Mutational analysis of a nanobody against Colicin D

A glutamate, carried on a helix just after a valine and a leucine, marks the region of the bacterial toxin Colicin D examined here. The structures and binding changes described are predictions from a computational model, and none was observed experimentally.

Target sequence: MLDINFGKMELLHSYQKHGLNKTKIVEALETGIKDIVPGKQSHTLIYTMNYTTIVVDKDNNFLTAYKTSEQQYNTKKIKSLNGGK

Starting nanobody: QVQLQESGGGLVQAGGSLRLSCAASGTISSISSMGWYRQAPGKERELVASISSDGRTNYADSVKGRFTISRDNAKNTVYLQMNSLKPEDTAVYYCAVFIFVTGRRITLRRYWGQGTQVTVSS

Structure prediction before any mutation:
């Protein structure tokens, strides 16, 4: 079950750092989810079909979002298959 | 609480067409996007098509030019017109809906339908 809780401060911080506001993050999720993989510190990374990465914590609170190039996604996918090498 | 009612699946010969429907009902604050995923035996569930609240669409490469997603916002219903069907399209098709839920925080929540079988014979 995918539930993502959005806090105002996290949305503002993500916008200031990466230039993606709430509208862009919702647009990314609306394209569809390509992968959901574990991240550092029990975070979860959600890759969307338009190559946006959405990071949530262990309680599914939104932390940040940023654009991920197709090349960067393919590199991360290869590392995941090889055990994070 | 949200209920999704899927319909329109079935058996069809290759080259044929089907139209899937999915109606969302219940306690609905605001529907963001609607879409269709599919899962063939032994494979992972994959996105087929999605449509945003303002009508923007996205398609898997394997269905582009053959499938068309649309939505009727007044009825909270999403449709998938599937043309030129191939045996490789055989799968259980699942409706998915993203809904904003208002509470202590704003939550974007994804709901799934029960699935409808599409079988394309050669």
């Amino acid at each position: 079950m995918l539930d993502i809780n959005f806090g105002k401060m996290e949305l503002l911080h993500s916008y200031q750092k990466h230039g993606l506001n709430k509208t862009k993050i919702v647009e990314a999720l609306e394209t569809g989810i390509k992968d959901i993989v574990p991240g550092k510190q029990s975070h979860t990374l959600i890759y969307t079909m338009n190559y946006t990465t959405i990071v949530v914590d262990k309680d599914n609170n939104f932390l940040t979002a940023y654009k991920t190039s197709e090349q960067q996604y393919n590199t991360k996918k290869i590392k995941s298959l090889n055990g994070g090498k | 609480q949200v209920q999704l009612q899927e319909s329109g699946g079935g058996l069809v010969q290759a080259g044929g067409s089907l139209r899937l429907s999915c109606a969302a009902s219940g306690t609905i604050s605001s529907i963001s996007s609607m879409g269709w995923y599919r899962q063939a035996p032994g494979k992972e569930r994959e996105l087929v098509a999605s449509i945003s609240s303002d009508g923007r669409t996205n398609y898997a490469d394997s269905v582009k030019g053959r499938f068309t997603i649309s939505r009727d916002n007044a009825k909270n219903t999403v449709y998938l017109q599937m043309n030129s069907l191939k045996p490789e399209d055989t799968a259980v098709y699942y409706c998915a809906v993203f809904i904003f839920v208002t509470g202590r925080r704003i939550t974007l929540r994804r709901y799934w339908g029960q699935g409808t079988q599409v079988t394309v014979s050669s």

Residues are numbered sequentially along each chain, without an antibody numbering scheme. Each step was compared with the template, the best design up to that point. The starting interface was sparse, with binder F98 in CDR3 resting against target I33.

Step 1. R110D, in CDR3, was predicted to leave the stability of the complex about unchanged. Neither arginine nor aspartate held a steady contact with the target, which may explain why charge reversal mattered little. The binder repositioned and its G103 backbone gained a hydrogen bond to target K22, but the template was retained.

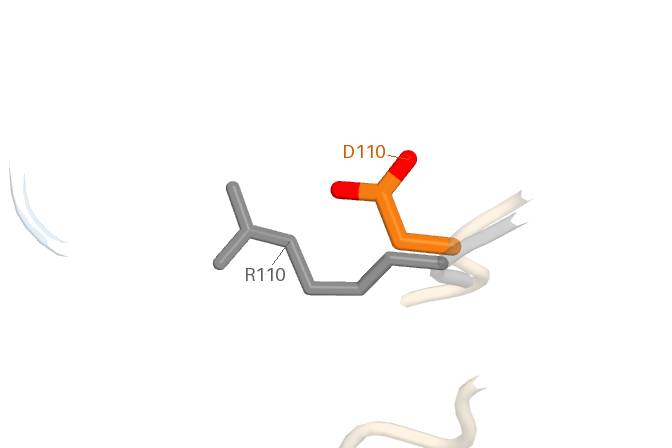
R110D with the old binder laid onto the new pose, the old side chain gray and the new one orange; target residues, blue in these close-ups, are too distant to be drawn. Throughout, dashed lines are the polar contacts of just the one model drawn; some don't hold up in repeat predictions, and the text doesn't count them.

Step 2. S32G+L108T, in CDR1 and CDR3, made the nanobody less likely to bind, by the model. Binder S32 had lacked a stable contact and L108 had only grazed target L2. The variant could not be placed reliably, so the contacts offered no explanation, and both mutations were discarded.

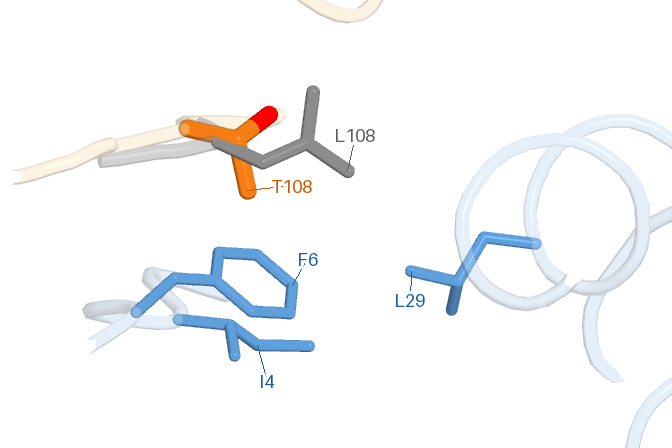
L108T near target I4, F6 and L29, with the variant laid onto the earlier pose.

Step 3. N58Y+F98L was predicted to stabilize the complex. In CDR2, N58 had scarcely reached target M49, whereas the larger tyrosine packed against target T31. In CDR3, the leucine lay on target L29, where the phenylalanine had met I33. The binder moved, bringing its L47 onto target M49 and its L108 onto target F6. Broader nonpolar packing probably helped, although the two contributions could not be separated. This variant became the template.

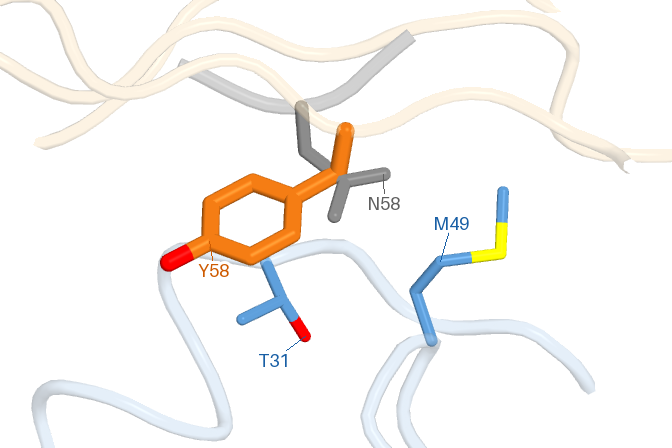
N58Y with target T31 and M49.

Step 4. Y58N+V101R was predicted to destabilize the complex severely, and was dropped. It removed the ring that had covered target T31 and added a charge at a CDR3 position with no persistent contact. No reliable pose emerged. Loss of the tyrosine was a plausible cause, but this pair did not isolate it.

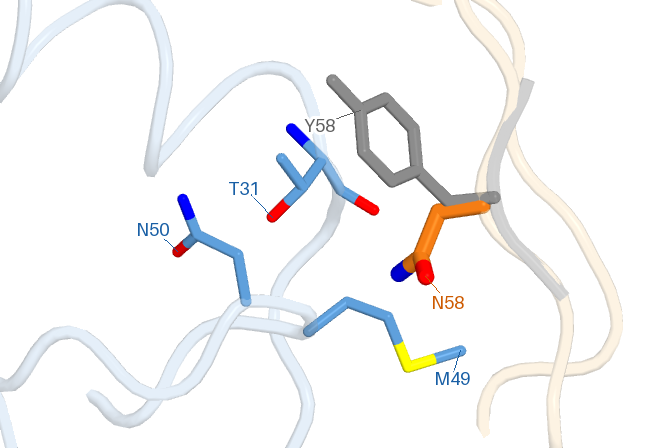
Y58N near target T31, M49 and N50, with the variant laid onto the earlier pose.

Step 5. With Y58I+R109G, binding became far less likely, by the model, and the template stood. Binder Y58 had packed on target T31, and R109 in CDR3 had formed a salt bridge with target D3. Isoleucine lacks the reach and flat face of tyrosine, and glycine cannot pair with a carboxylate. Either loss could have mattered, and the variant's pose was too uncertain to distinguish them.

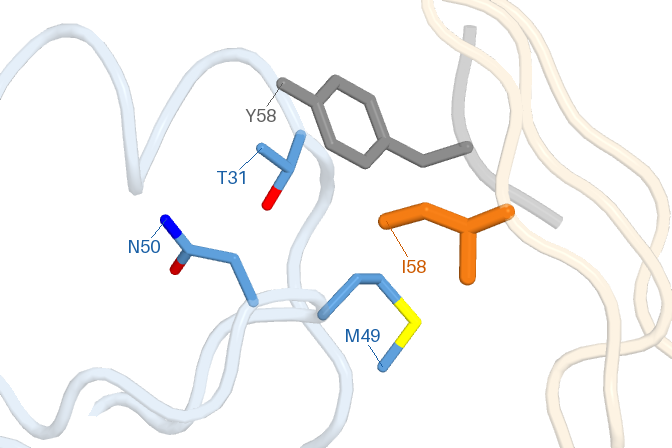
Y58I with target T31, M49 and N50.

Step 6. R110Q had no appreciable effect on predicted stability and was not adopted. Like arginine in this template, glutamine packed against target L2, and it added a main-chain hydrogen bond to that residue. Elsewhere, binder S32 gained a hydrogen bond to target E30, while binder L108 left target L29. The positive charge at 110 appeared dispensable.

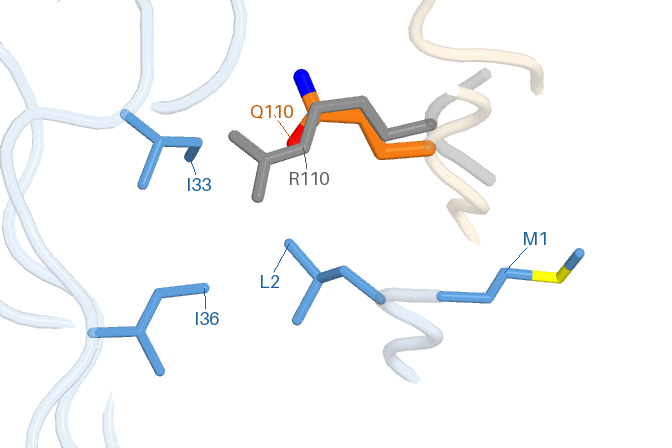
R110Q with target M1, L2, I33 and I36.

Step 7. F100L, in CDR3, made the nanobody more likely to bind, by the model. Phenylalanine had rested on target V26, while leucine settled against L29 in a shifted pose. Binder Y58 reached target M49, T102 met V26, and the G103 backbone bonded to K22. In exchange, binder S33 lost its packing on target E30, and R105 and I106 lost hydrogen bonds to target N61 and F6. The smaller side chain may have seated the loop better against the helix. F100L was carried forward.

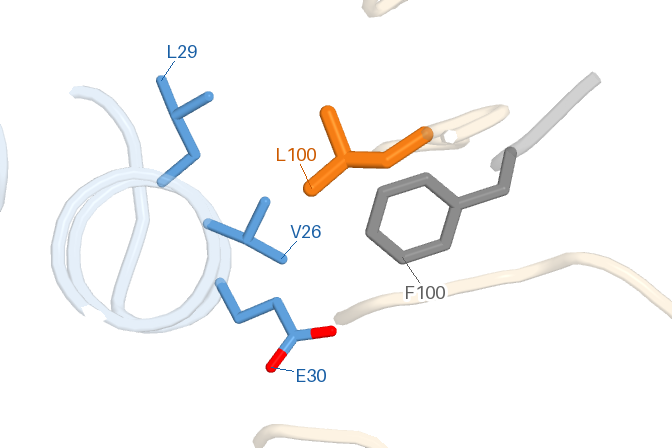
F100L with target V26, L29 and E30, the old binder laid onto the new pose.

Step 8. S33G+V101R was predicted to stabilize the complex. Binder position 33, in CDR1, only brushed target E30 before and after, and position 101 still had no steady partner. However, the pose changed, so that binder S32 and S52 packed on E30 and S32 hydrogen-bonded to it. An unfavorable approach of binder D61 to target E70 disappeared, as did the T102 and G103 contacts gained in step 7. Glycine may have made room around the glutamate, though neither mutation was tested alone. Both entered the template. The tolerance of R101 here also pointed toward Y58N as the liability in step 4.

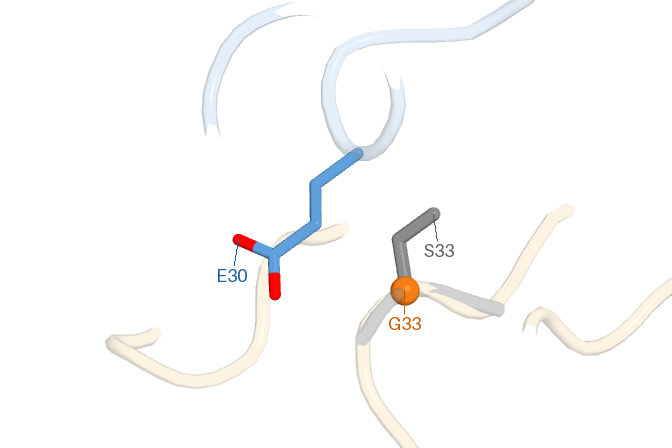
S33G with target E30, the old binder laid onto the new pose.

Step 9. The reversion L100F was predicted to destabilize the complex and was rejected. Phenylalanine packed on target V26, which leucine had only skimmed, and binder R105 switched its hydrogen bond from target N5 to N61. These contacts did not clearly explain the decline, but leucine had now been preferred in two backgrounds.

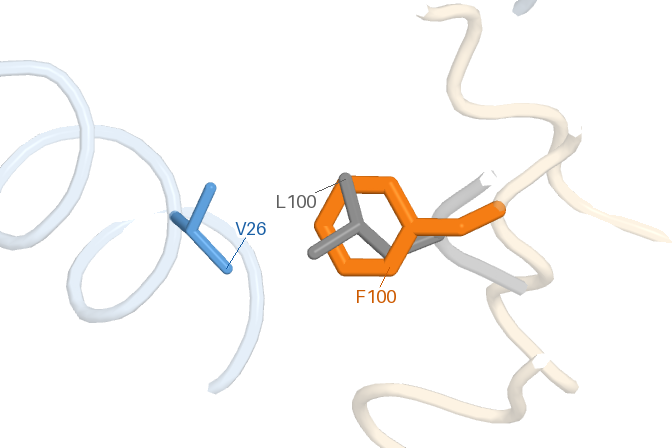
L100F with target V26.

Step 10. S52N+L98M left the nanobody less likely to bind, by the model. Methionine kept the packing on target L29 and extended to E30, but the asparagine in CDR2 made only marginal contact with E30, where serine had packed. As the binder shifted, its S32 and S53 lost their hydrogen bonds to E30, and its D61 again neared target E70. Disruption of the serine cluster probably outweighed a new salt bridge from binder E44 to target K77. Neither mutation was kept.

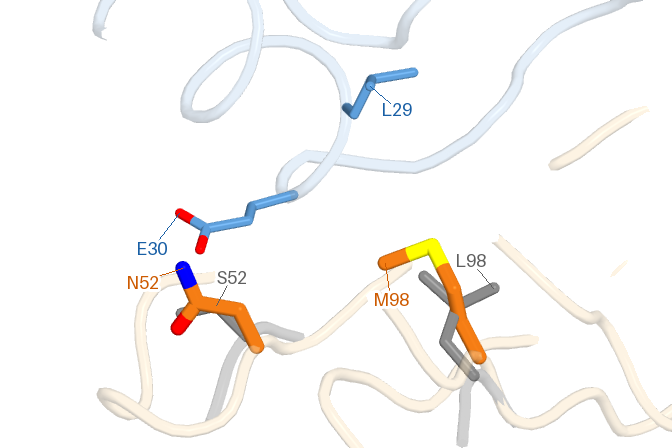
L98M and S52N with target L29 and E30, the old binder laid onto the new pose.

Step 11. L108Y+R110P was predicted to destabilize the complex greatly, leaving the template in place. Binder L108 and R110 had formed backbone hydrogen bonds with target I4 and L2, and both bonds vanished. Tyrosine packed on target L29 and I33 instead of V26 and L29, while proline, which has no amide hydrogen to donate, only grazed target M1. In the altered pose, binder S32 and S52 also lost contacts with target E30. The broken backbone pairing was a likely cause.

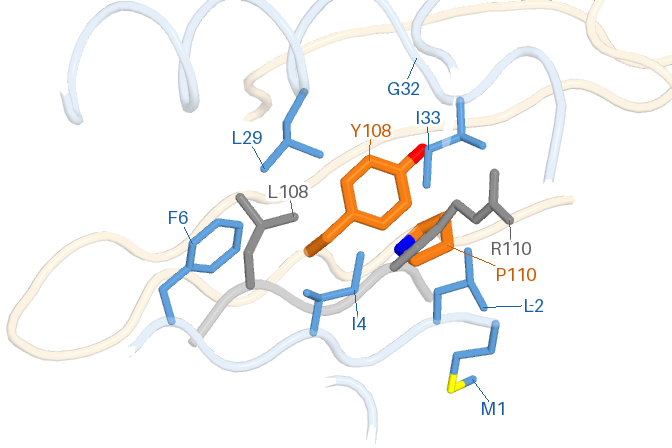
L108Y and R110P with target M1, L2, I4, F6, L29, G32 and I33.

Step 12. G33H made binding much less likely, by the model, and was discarded. Binder G33 had lain at the edge of target E30, and the histidine variant yielded no dependable pose. Since both serine and glycine had been accommodated, the ring was probably too large for the space beside the helix.

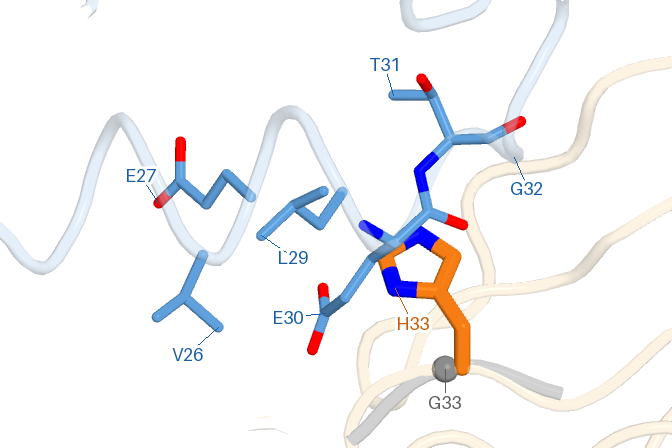
G33H near target V26, E27, L29, E30, T31 and G32, with the variant laid onto the earlier pose.

Step 13. I51T, in CDR2, was essentially neutral for predicted stability. Both side chains were peripheral to target E30, and the only loss was the packing of binder R109 on target M1. Position 51 appeared to contribute little to recognition, and the template was unchanged.

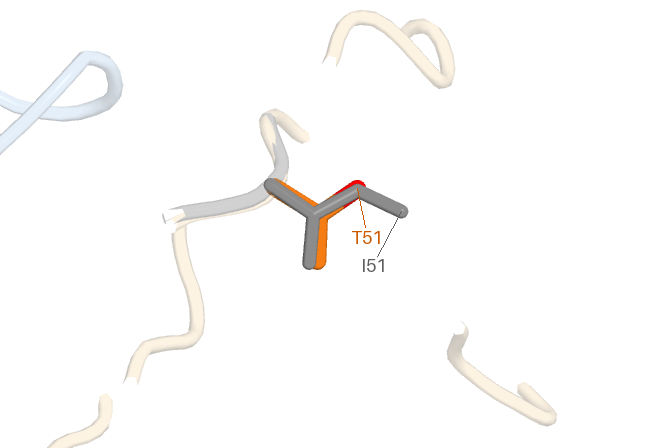
I51T, with no target residue near enough to be drawn.

Step 14. R110Q, applied to the current template, left the nanobody about as likely to bind, by the model. Glutamine preserved both the backbone bond and the packing with target L2, neither of which requires a charge. Binder R105 lost its hydrogen bond to target N5 at little apparent cost. Arginine was retained.

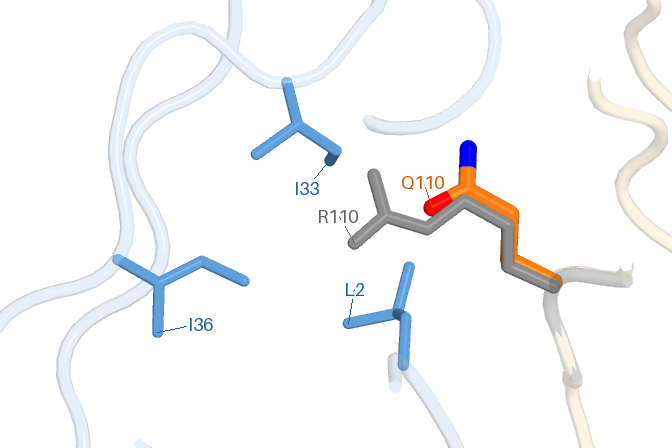
R110Q with target L2, I33 and I36.

Step 15. T102V+L108Y, both in CDR3, was predicted to destabilize the complex sharply. Valine packed on target V26, whereas threonine had just reached K22. Tyrosine contacted target L2, L29 and I33 and bonded to the I33 backbone, but the main-chain bond of position 108 moved from target I4 to L2. Binder S32 and S52 lost their hold on target E30, and binder D61 approached target E70. The bulky ring may have pushed the loop out of register, although L108Y was never tested alone. The pair was dropped.

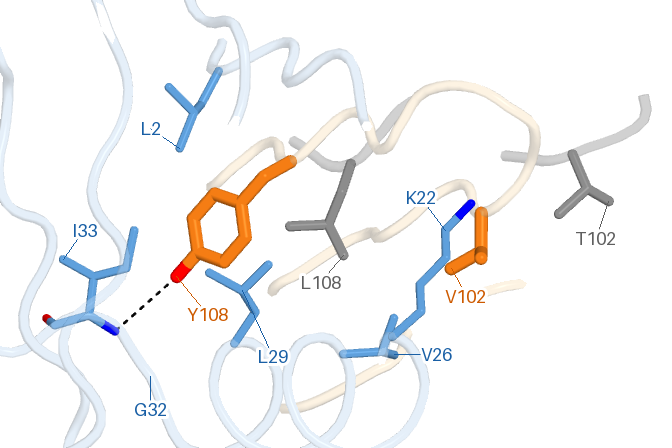
L108Y and T102V with target L2, K22, V26, L29, G32 and I33, the old binder laid onto the new pose.

Step 16. R110Y made the nanobody far less likely to bind, by the model, and was rejected. Tyrosine kept both interactions with target L2, added packing on L29 and I33, and hydrogen-bonded to the L29 backbone. Binder Y37, E44 and L108 also gained contacts. These gains did not explain the outcome, though a rigid ring may fit this position less well than flexible arginine or glutamine.

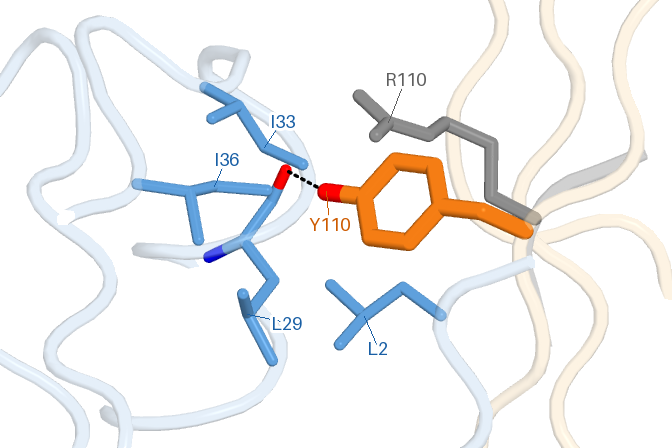
R110Y with target L2, L29, I33 and I36.

Step 17. D54G, in CDR2, produced no clear change in predicted stability and was not adopted. Neither residue engaged the target steadily, consistent with a position outside the interface.

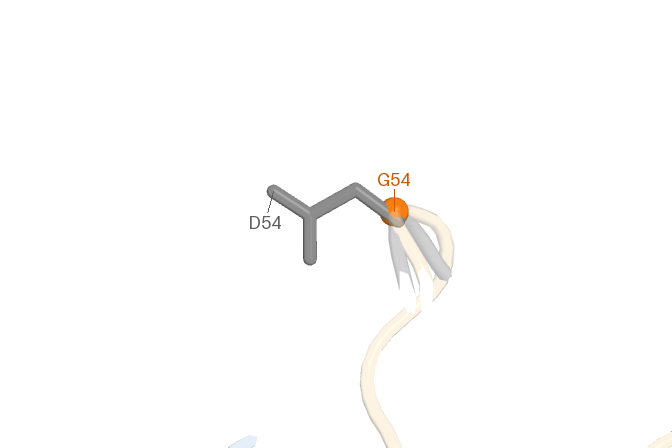
D54G, with no target residue near enough to be drawn.

The best design was the template from step 8, S33G+N58Y+F98L+F100L+V101R. By the model, it was far more likely to bind than the starting nanobody, and its interface was predicted with confidence.

Final sequence: QVQLQESGGGLVQAGGSLRLSCAASGTISSISGMGWYRQAPGKERELVASISSDGRTYYADSVKGRFTISRDNAKNTVYLQMNSLKPEDTAVYYCAVLILRTGRRITLRRYWGQGTQVTVSS

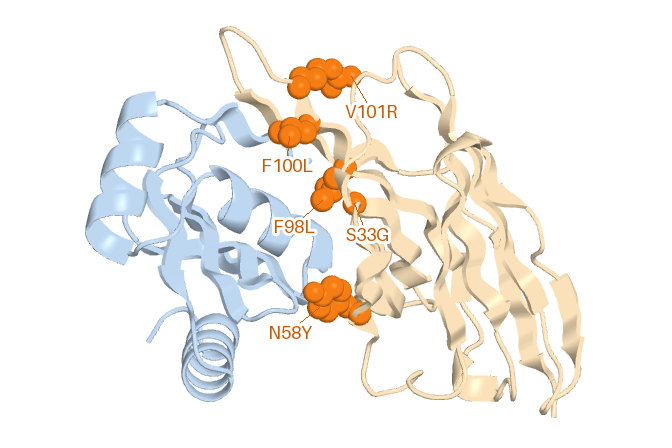
The final complex, with the target pale blue, the binder pale orange and side chains that differ from the start as orange spheres.

The predictions favored a binder that engaged both the target's N-terminal segment and its helix. In CDR3, the backbones of I106, L108 and R110 paired with target F6, I4 and L2, while R105 and T107 met N5, and R109 lay against M1 and D3. The nonpolar helix face suited leucines, with binder L98 on target L29, L108 on V26 and L29, and leucine preferred over phenylalanine at 100. Target E30 was best served by small hydroxyl side chains, binder S32, S52 and S53, with a small residue at 33. Further along, binder Y58 covered target T31 and L47 packed on G32 and M49, while binder S50 and Y37 bonded to the backbones of target T31 and I33.

The predictions disfavored histidine at binder position 33, phenylalanine at 100 and tyrosine at 110, where arginine and glutamine were interchangeable. They also disfavored paired mutations that removed Y58, replaced L108, disturbed the serines around target E30 or broke the backbone pairing. Additional contacts alone did not ensure a more stable predicted complex.